Student: The target is an ArsR family transcriptional regulator: MCNNHGRENRCGKFGERIRKLKGLTKALHCPTRWDIIDIIGRGEAKTKEIRQGMKNRGYGLSNPGLYYHLSELKDAGVIEVSGYVEEGRGAPEKKWKLAREKIEIDLVGSGE

The starting antibody Fv is: VH: QVQLQQSGADLVRPGASVKLSCTASGFTITKTNMHWVKQRPEQGLEWIGRIYPGDGDTKYAPKFQDKATLTADTSSNTAYLQLSSLTSEDTAVYYCGRGWFIESWGQGTTLTVSS VL: DIVMTQSQKLMSTSVGDRVSITCKASQIVDDYLAWYQQKPGQSPKPLIYLASLRHTGVPDRFTGSGSGTDFTLTINNVQSDDLADYFCLQAFTPPLTFGAGTKLELK

In silico complex, binder last:
């Protein structure tokens, strides 16, 4: 979190960018989530396929545990829902894709 | 091309029953949910219910539980809405729809209940 | 039953404007929300599913947003062809329920 050093609103000038960066670092510091990113890859993956891929990599994730990781990645803008499939009469199963393949932050303005 | 072709307009008397049809092309109804929706100008859109023709399972909105019966004939790729004990309140346009989010709609069938 | 409330029944706009149509659910519906456009004498036309995904053939100027209970359909650069009724639908749990609609008309 940005420390104002006793000054109000210093972080507000860059508030949205700083908030997004904090979300990204929280989401991406977890090794478990990098395995999820790798299973999704450049295509799409159903939730069941991600679960099986994590199991194949030796994880014993509960359903709530997997949903927690997916939620953290989604809220940070790393992954997004790309659609759904109907597999039977019940609620549809979501498909996931990467929202981006890389993250870039310009620390210095253009022209450098 | 996905299409839902509904039966033509119908004029019926109070107390009768009617069976409306919705024939699908471009997909097989056994692999999706099929919905029925009622529309009246003052009442907007009302979900009647849905059927999953793959196993015949149905769900109905409570107000239509004793009014509507949803069936399907998989050999003709057709879904049906039967309405019983018709009253003037059943005068409406009825739509069939495909998919969980009702992503394809039929053209609608106008039902008029008049003495 | 989950009540879907579209608080604006009628919105007046001009060609080229940005319009936001809101829909509020009485209970959490996650992102199981769809938007439809309907013109007189026609069946509803699907616009958005899963709160934010456009159906095939829907122009980019239609965007959906929100999750949980509060949802918005935004129309950028409104065209005369966009003058219609707009309905939301929750598909989270039966009975599926529609909003009462928002009519978009020209100023």

How does it sit?

Tutor: It covers the target's loop from E86 to E93 and the flanking strands. H:W100, H:F101, H:E103, L:Y49 and L:L50 surround Y84. Heavy CDR2 meets R89, H:T32 hydrogen-bonds to E86, and L:D31 pairs with K74 and K94. H: and L: mark the heavy and light chains, each numbered sequentially; unprefixed residues are the target's. All structures and binding effects here are computed, so they are plausible estimates rather than measurements.

Student: What does H:F101W + L:L50Q do? Both original residues lie against Y84, and the leucine also touches G83.

Tutor: It is predicted to impair binding severely. No reliable pose emerges. Adding bulk and polarity together may disrupt the packing around Y84.

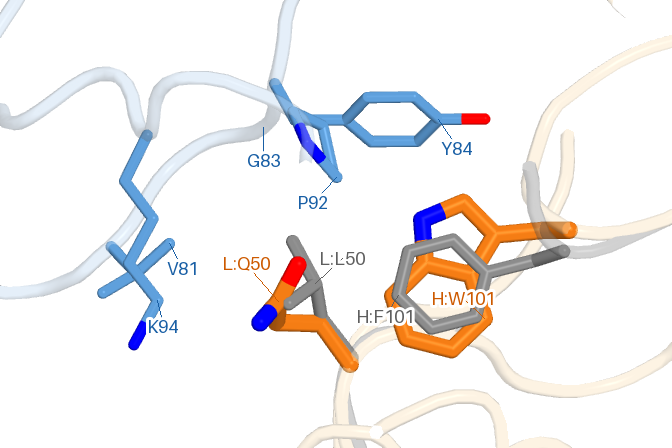
L:L50Q and H:F101W overlaid on the earlier pose near G83 and Y84, with old side chains gray, new ones orange and target residues blue. These views use one predicted model apiece and draw its polar contacts as dashes; the description keeps to bonds found in a majority of the models.

Student: And H:F101L + L:D31W, replacing a ring beside Y84 and the partner of K74 and K94?

Tutor: This design is predicted to bind more weakly. The tryptophan reaches Y67, L70, K94 and W96, but both salt bridges go. The leucine only grazes P92, and H:W100 leaves Y84. The new packing apparently cannot repay those losses.

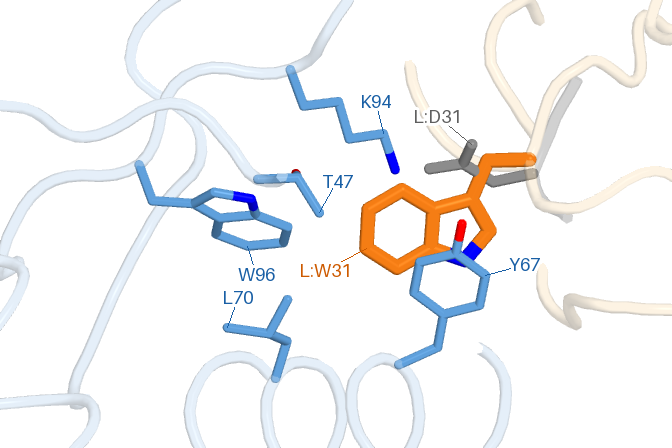
L:D31W near Y67, L70, K94 and W96, with the old binder overlaid on the new pose.

Student: Consider H:N33D + H:Y52K + H:W100D. The asparagine skims the loop, the tyrosine rests on G88 and R89, and the tryptophan spans Y84 and G90 to P92.

Tutor: The combination is predicted to be very harmful. Its placement is uncertain, but it removes a broad aromatic surface and could put like charges near E86 and R89.

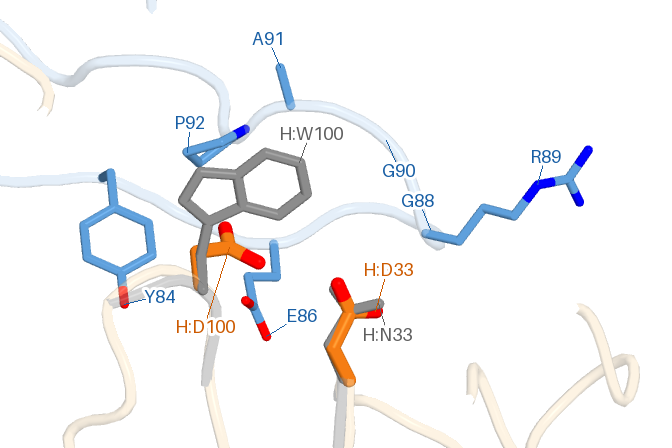
H:W100D and H:N33D overlaid on the earlier pose, by Y84, E86 and G88 to P92.

Student: What about H:Y52Q + H:D57F? Both positions touch R89, the aspartate through a salt bridge.

Tutor: They are predicted to improve binding, and this becomes the reference. Both new residues pack against R89, whose flat guanidinium group can suit an aromatic neighbour. H:R50 now bonds to the R89 backbone, the H:N33 backbone to E86, and L:D30 pairs with K94. The loop may simply seat better.

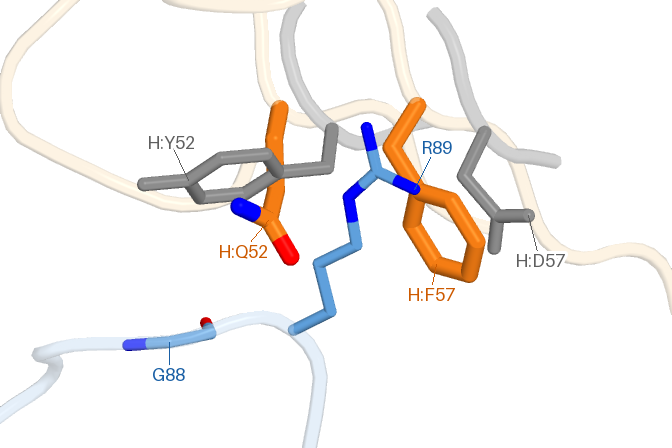
H:Y52Q and H:D57F beside G88 and R89.

Student: How does H:E103P + L:D30I + L:Y49L fare? The glutamate hydrogen-bonds to Y84, the aspartate pairs with K94, and the tyrosine touches Y84.

Tutor: It is inferior by the score. Leucine still meets Y84, but proline and isoleucine hardly reach their partners, and H:N33 and H:R50 lose their loop bonds. The missing polar contacts probably matter.

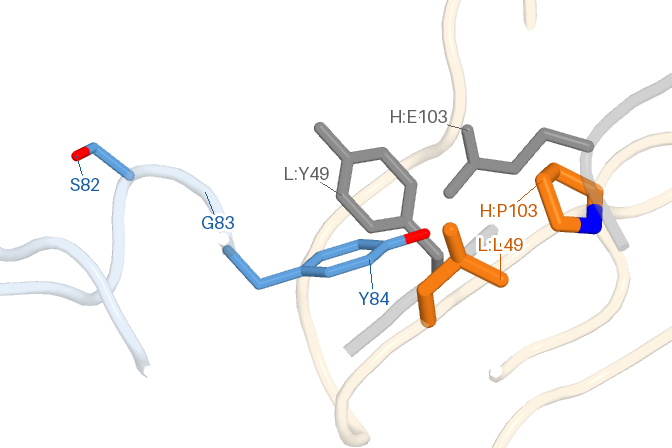
L:Y49L and H:E103P near S82, G83 and Y84.

Student: Take H:N33K + L:L50A, changing a hydrogen-bond partner of E86 and the leucine over G83 and Y84.

Tutor: Binding is predicted to be much weaker, with no dependable pose. Lysine might complement E86 in charge yet fit poorly, while alanine offers little surface.

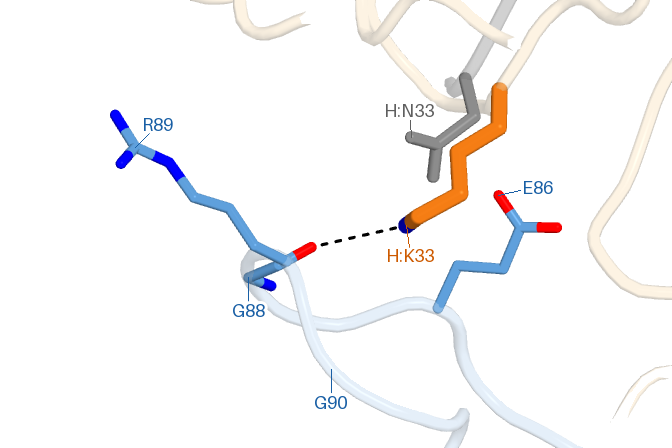
H:N33K near E86, G88, R89 and G90.

Student: And H:N33D + H:E103I, where the originals bond to E86 and Y84?

Tutor: The pair is predicted to be harmful. Aspartate sits close to E86, likely repelling it. Isoleucine cannot hydrogen-bond to Y84 with its side chain, and H:W100 also slips off that ring.

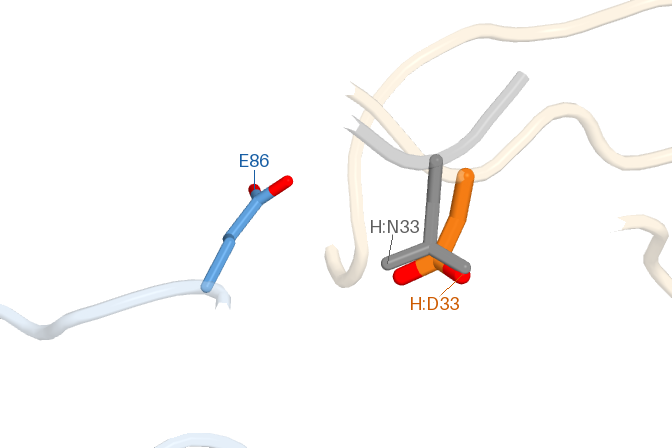
H:N33D beside E86.

Student: What of H:N33Q + H:R50G? The originals hold E86 and the R89 backbone.

Tutor: They are predicted to impair binding. Glutamine only brushes E86, and glycine makes no lasting contact. Keeping an amide at H:33 does not preserve the bonds here, suggesting that geometry matters.

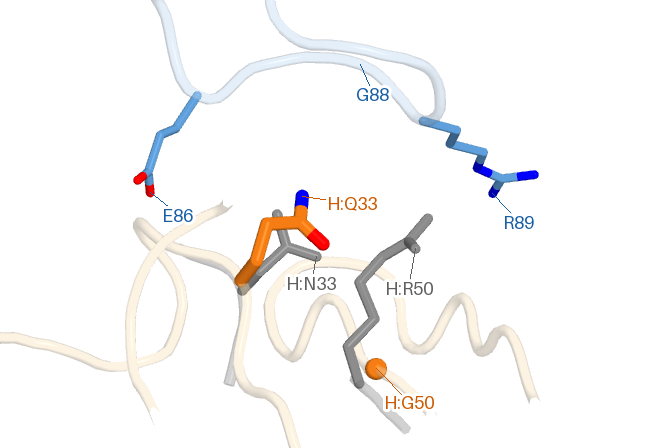
H:N33Q and H:R50G near E86, G88 and R89.

Student: L:Y49W + L:L53V alters the contacts with Y84 and S82. What happens?

Tutor: By the score, it is far inferior. Tryptophan covers G83 and Y84, but valine loses S82, and L:L50 shifts from G83 to V81. Two heavy-chain contacts with the loop also go, so the larger ring may displace its neighbours.

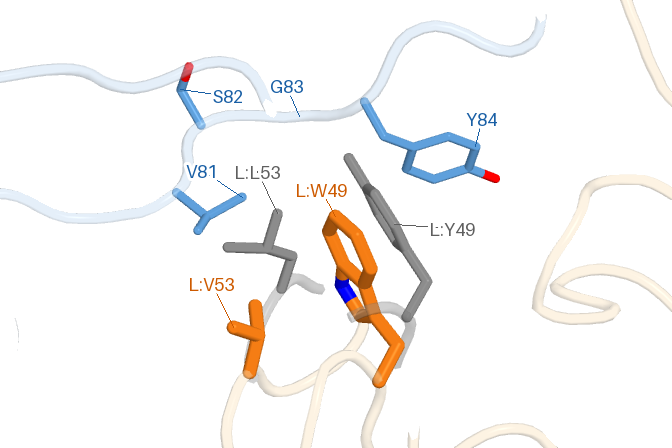
L:Y49W and L:L53V along V81 to Y84.

Student: How about H:R50G + L:L50T, at the contacts with the R89 backbone and with G83 and Y84?

Tutor: This is predicted to bind far more weakly. No clear pose forms, perhaps because both chains lose a foothold at once.

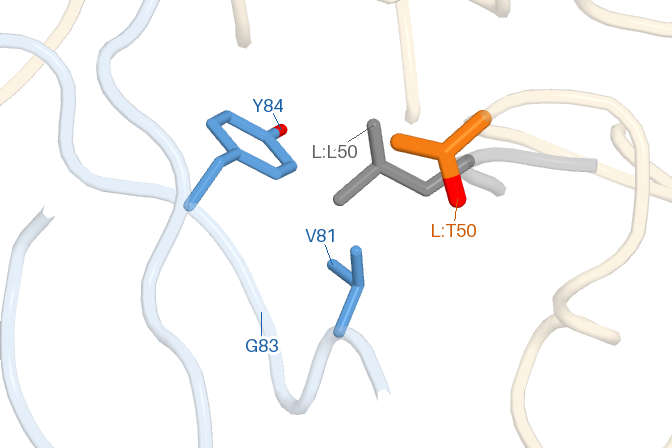
L:L50T near V81, G83 and Y84.

Student: And H:F101W + H:E103M, two residues bordering Y84?

Tutor: They are predicted to impair binding greatly. The new tryptophan touches Y84, but methionine does not, and H:W100 loses that contact. Crowding and the missing hydrogen bond are both plausible causes.

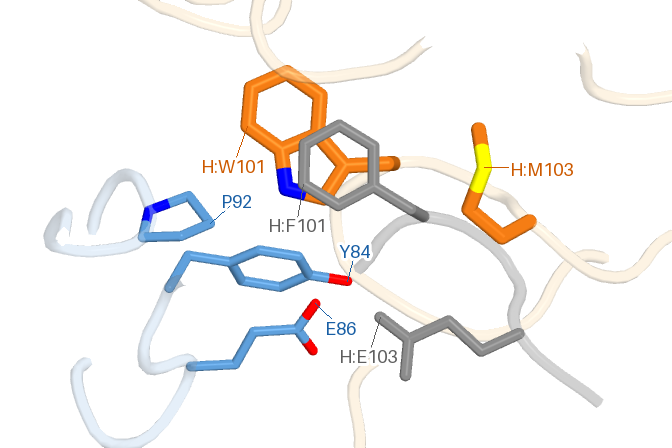
H:F101W and H:E103M near Y84, E86 and P92.

Student: What does H:N33S + L:L50R do to the hold on E86, G83 and Y84?

Tutor: It is predicted to be very harmful, leaving no trustworthy pose. Serine may be too short, and arginine may suit the nonpolar contact poorly. Each L:L50 replacement so far has a companion mutation, so blame stays uncertain.

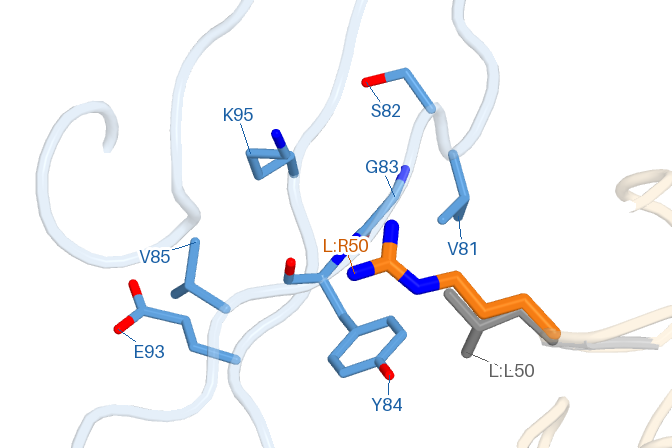
L:L50R overlaid on the earlier pose, near V81 to V85, E93 and K95.

Student: Consider H:K31S + H:G99R. The lysine has no stable contact, and the glycine just skims Y84 and E86.

Tutor: This design is predicted to bind more tightly and becomes the reference. Serine stays clear of the target, while arginine packs against Y84 and E86, hydrogen-bonding to the first and forming a salt bridge with the second. It plausibly fills unused space, though the mutations are not separated.

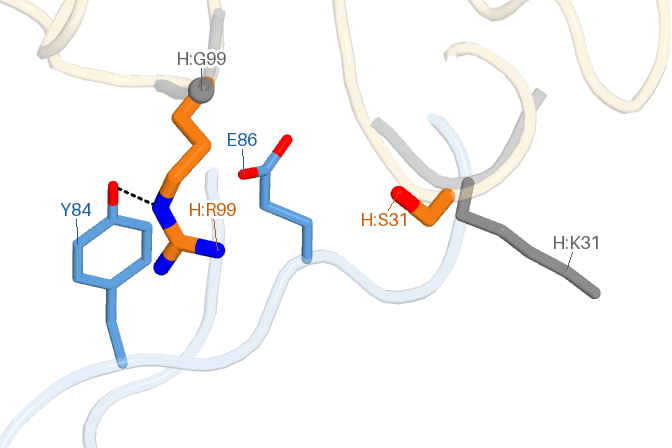
H:G99R and H:K31S, with Y84 and E86.

Student: H:F57Y + H:F101Y adds hydroxyls to the rings against R89 and Y84. What then?

Tutor: The result is inferior by the score. Both rings keep their partners, so the contacts do not explain it.

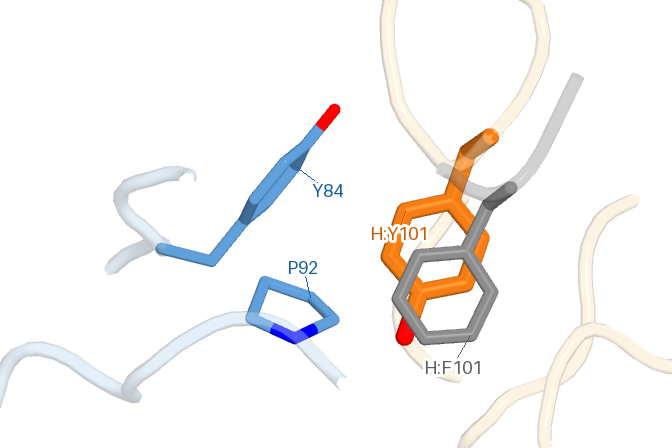
H:F101Y beside Y84 and P92.

Student: And L:Y49S + L:F92L? The tyrosine rests on Y84, and the phenylalanine grazes A91.

Tutor: They are predicted to be harmless, with about the same result, so the reference stays. Serine scarcely reaches Y84, and leucine still grazes A91. Neither ring seems essential.

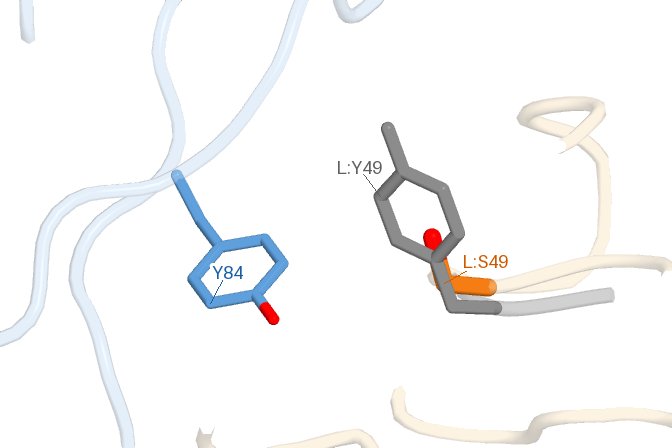
L:Y49S beside Y84.

Student: What about H:N33H + L:H55N + L:P94D? The asparagine bonds to E86; the other two have no persistent contact.

Tutor: The set is predicted to be helpful and becomes the reference. Histidine keeps both bonds to E86 and adds one to the G88 backbone, although H:R99 loses its salt bridge. The light-chain residues remain away from the target. Histidine may bridge the loop better, but its effect is not isolated.

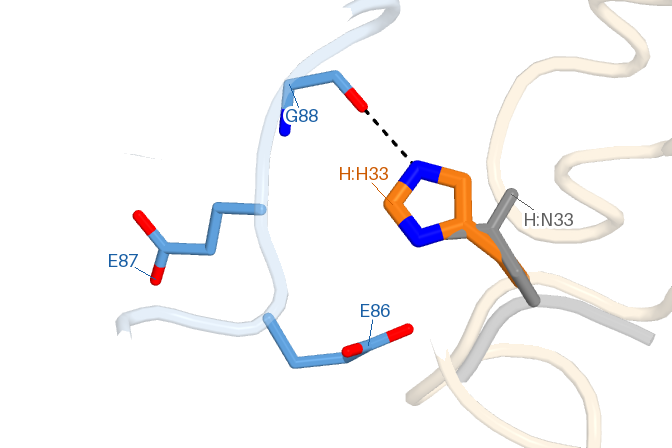
H:N33H beside E86, E87 and G88.

Student: And H:F57R + H:R99K + L:Y49M? The phenylalanine lies on R89, the arginine on Y84 and E86, and the tyrosine on Y84.

Tutor: These are predicted to weaken binding greatly. The new arginine brings like charge to R89, lysine lacks the hydrogen bond to Y84, and the bonds from H:H33 and H:R50 to the loop backbone vanish. Methionine still touches Y84. Repulsion and lost bonds probably combine.

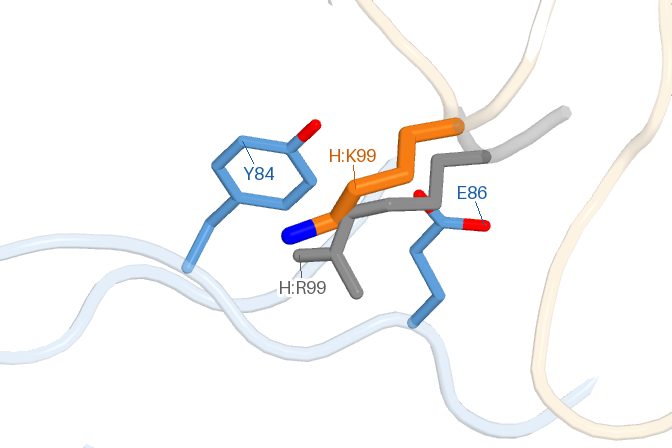
H:R99K beside Y84 and E86.

Student: Which design is best overall?

Tutor: The one carrying H:K31S + H:N33H + H:Y52Q + H:D57F + H:G99R + L:H55N + L:P94D. It is far superior to the start by the score, with a confidently predicted interface: VH: QVQLQQSGADLVRPGASVKLSCTASGFTITSTHMHWVKQRPEQGLEWIGRIQPGDGFTKYAPKFQDKATLTADTSSNTAYLQLSSLTSEDTAVYYCGRRWFIESWGQGTTLTVSS VL: DIVMTQSQKLMSTSVGDRVSITCKASQIVDDYLAWYQQKPGQSPKPLIYLASLRNTGVPDRFTGSGSGTDFTLTINNVQSDDLADYFCLQAFTDPLTFGAGTKLELK

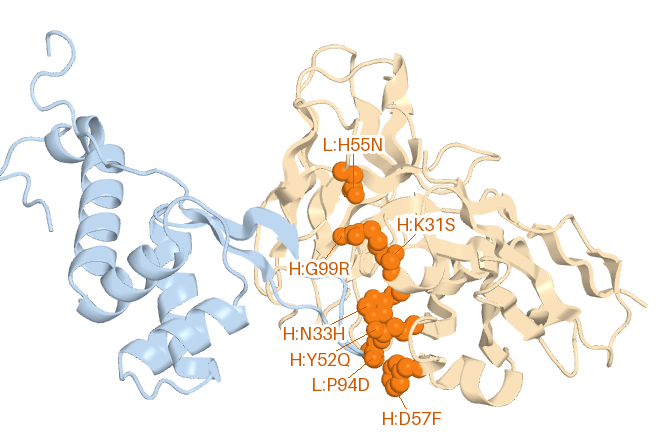
The final complex, with the target pale blue, the binder pale orange and mutated side chains as orange spheres.

Student: So what does this target want?

Tutor: The predictions favor enclosing Y84 with aromatic H:W100 and H:F101 and nonpolar L:L50, while H:R99 and H:E103 supply hydrogen bonds. The loop suits well-placed polar groups: H:T32 and H:H33 for E86, and H:H33, H:Q52 and H:R50 for the backbone of G88 and R89. The R89 side chain takes a ring at H:57 and an acid at H:55. Acidic L:D30 and L:D31 complement K94, the latter also K74, and L:Y32 covers A91 and P92.

They disfavor like charges beside E86 or R89, replacing L:L50, H:F101 or H:E103, and trading polar contacts for hydrophobic bulk. L:49 tolerates serine, though the design with tryptophan there fares badly. Since every mutation comes with others, these preferences remain inferences.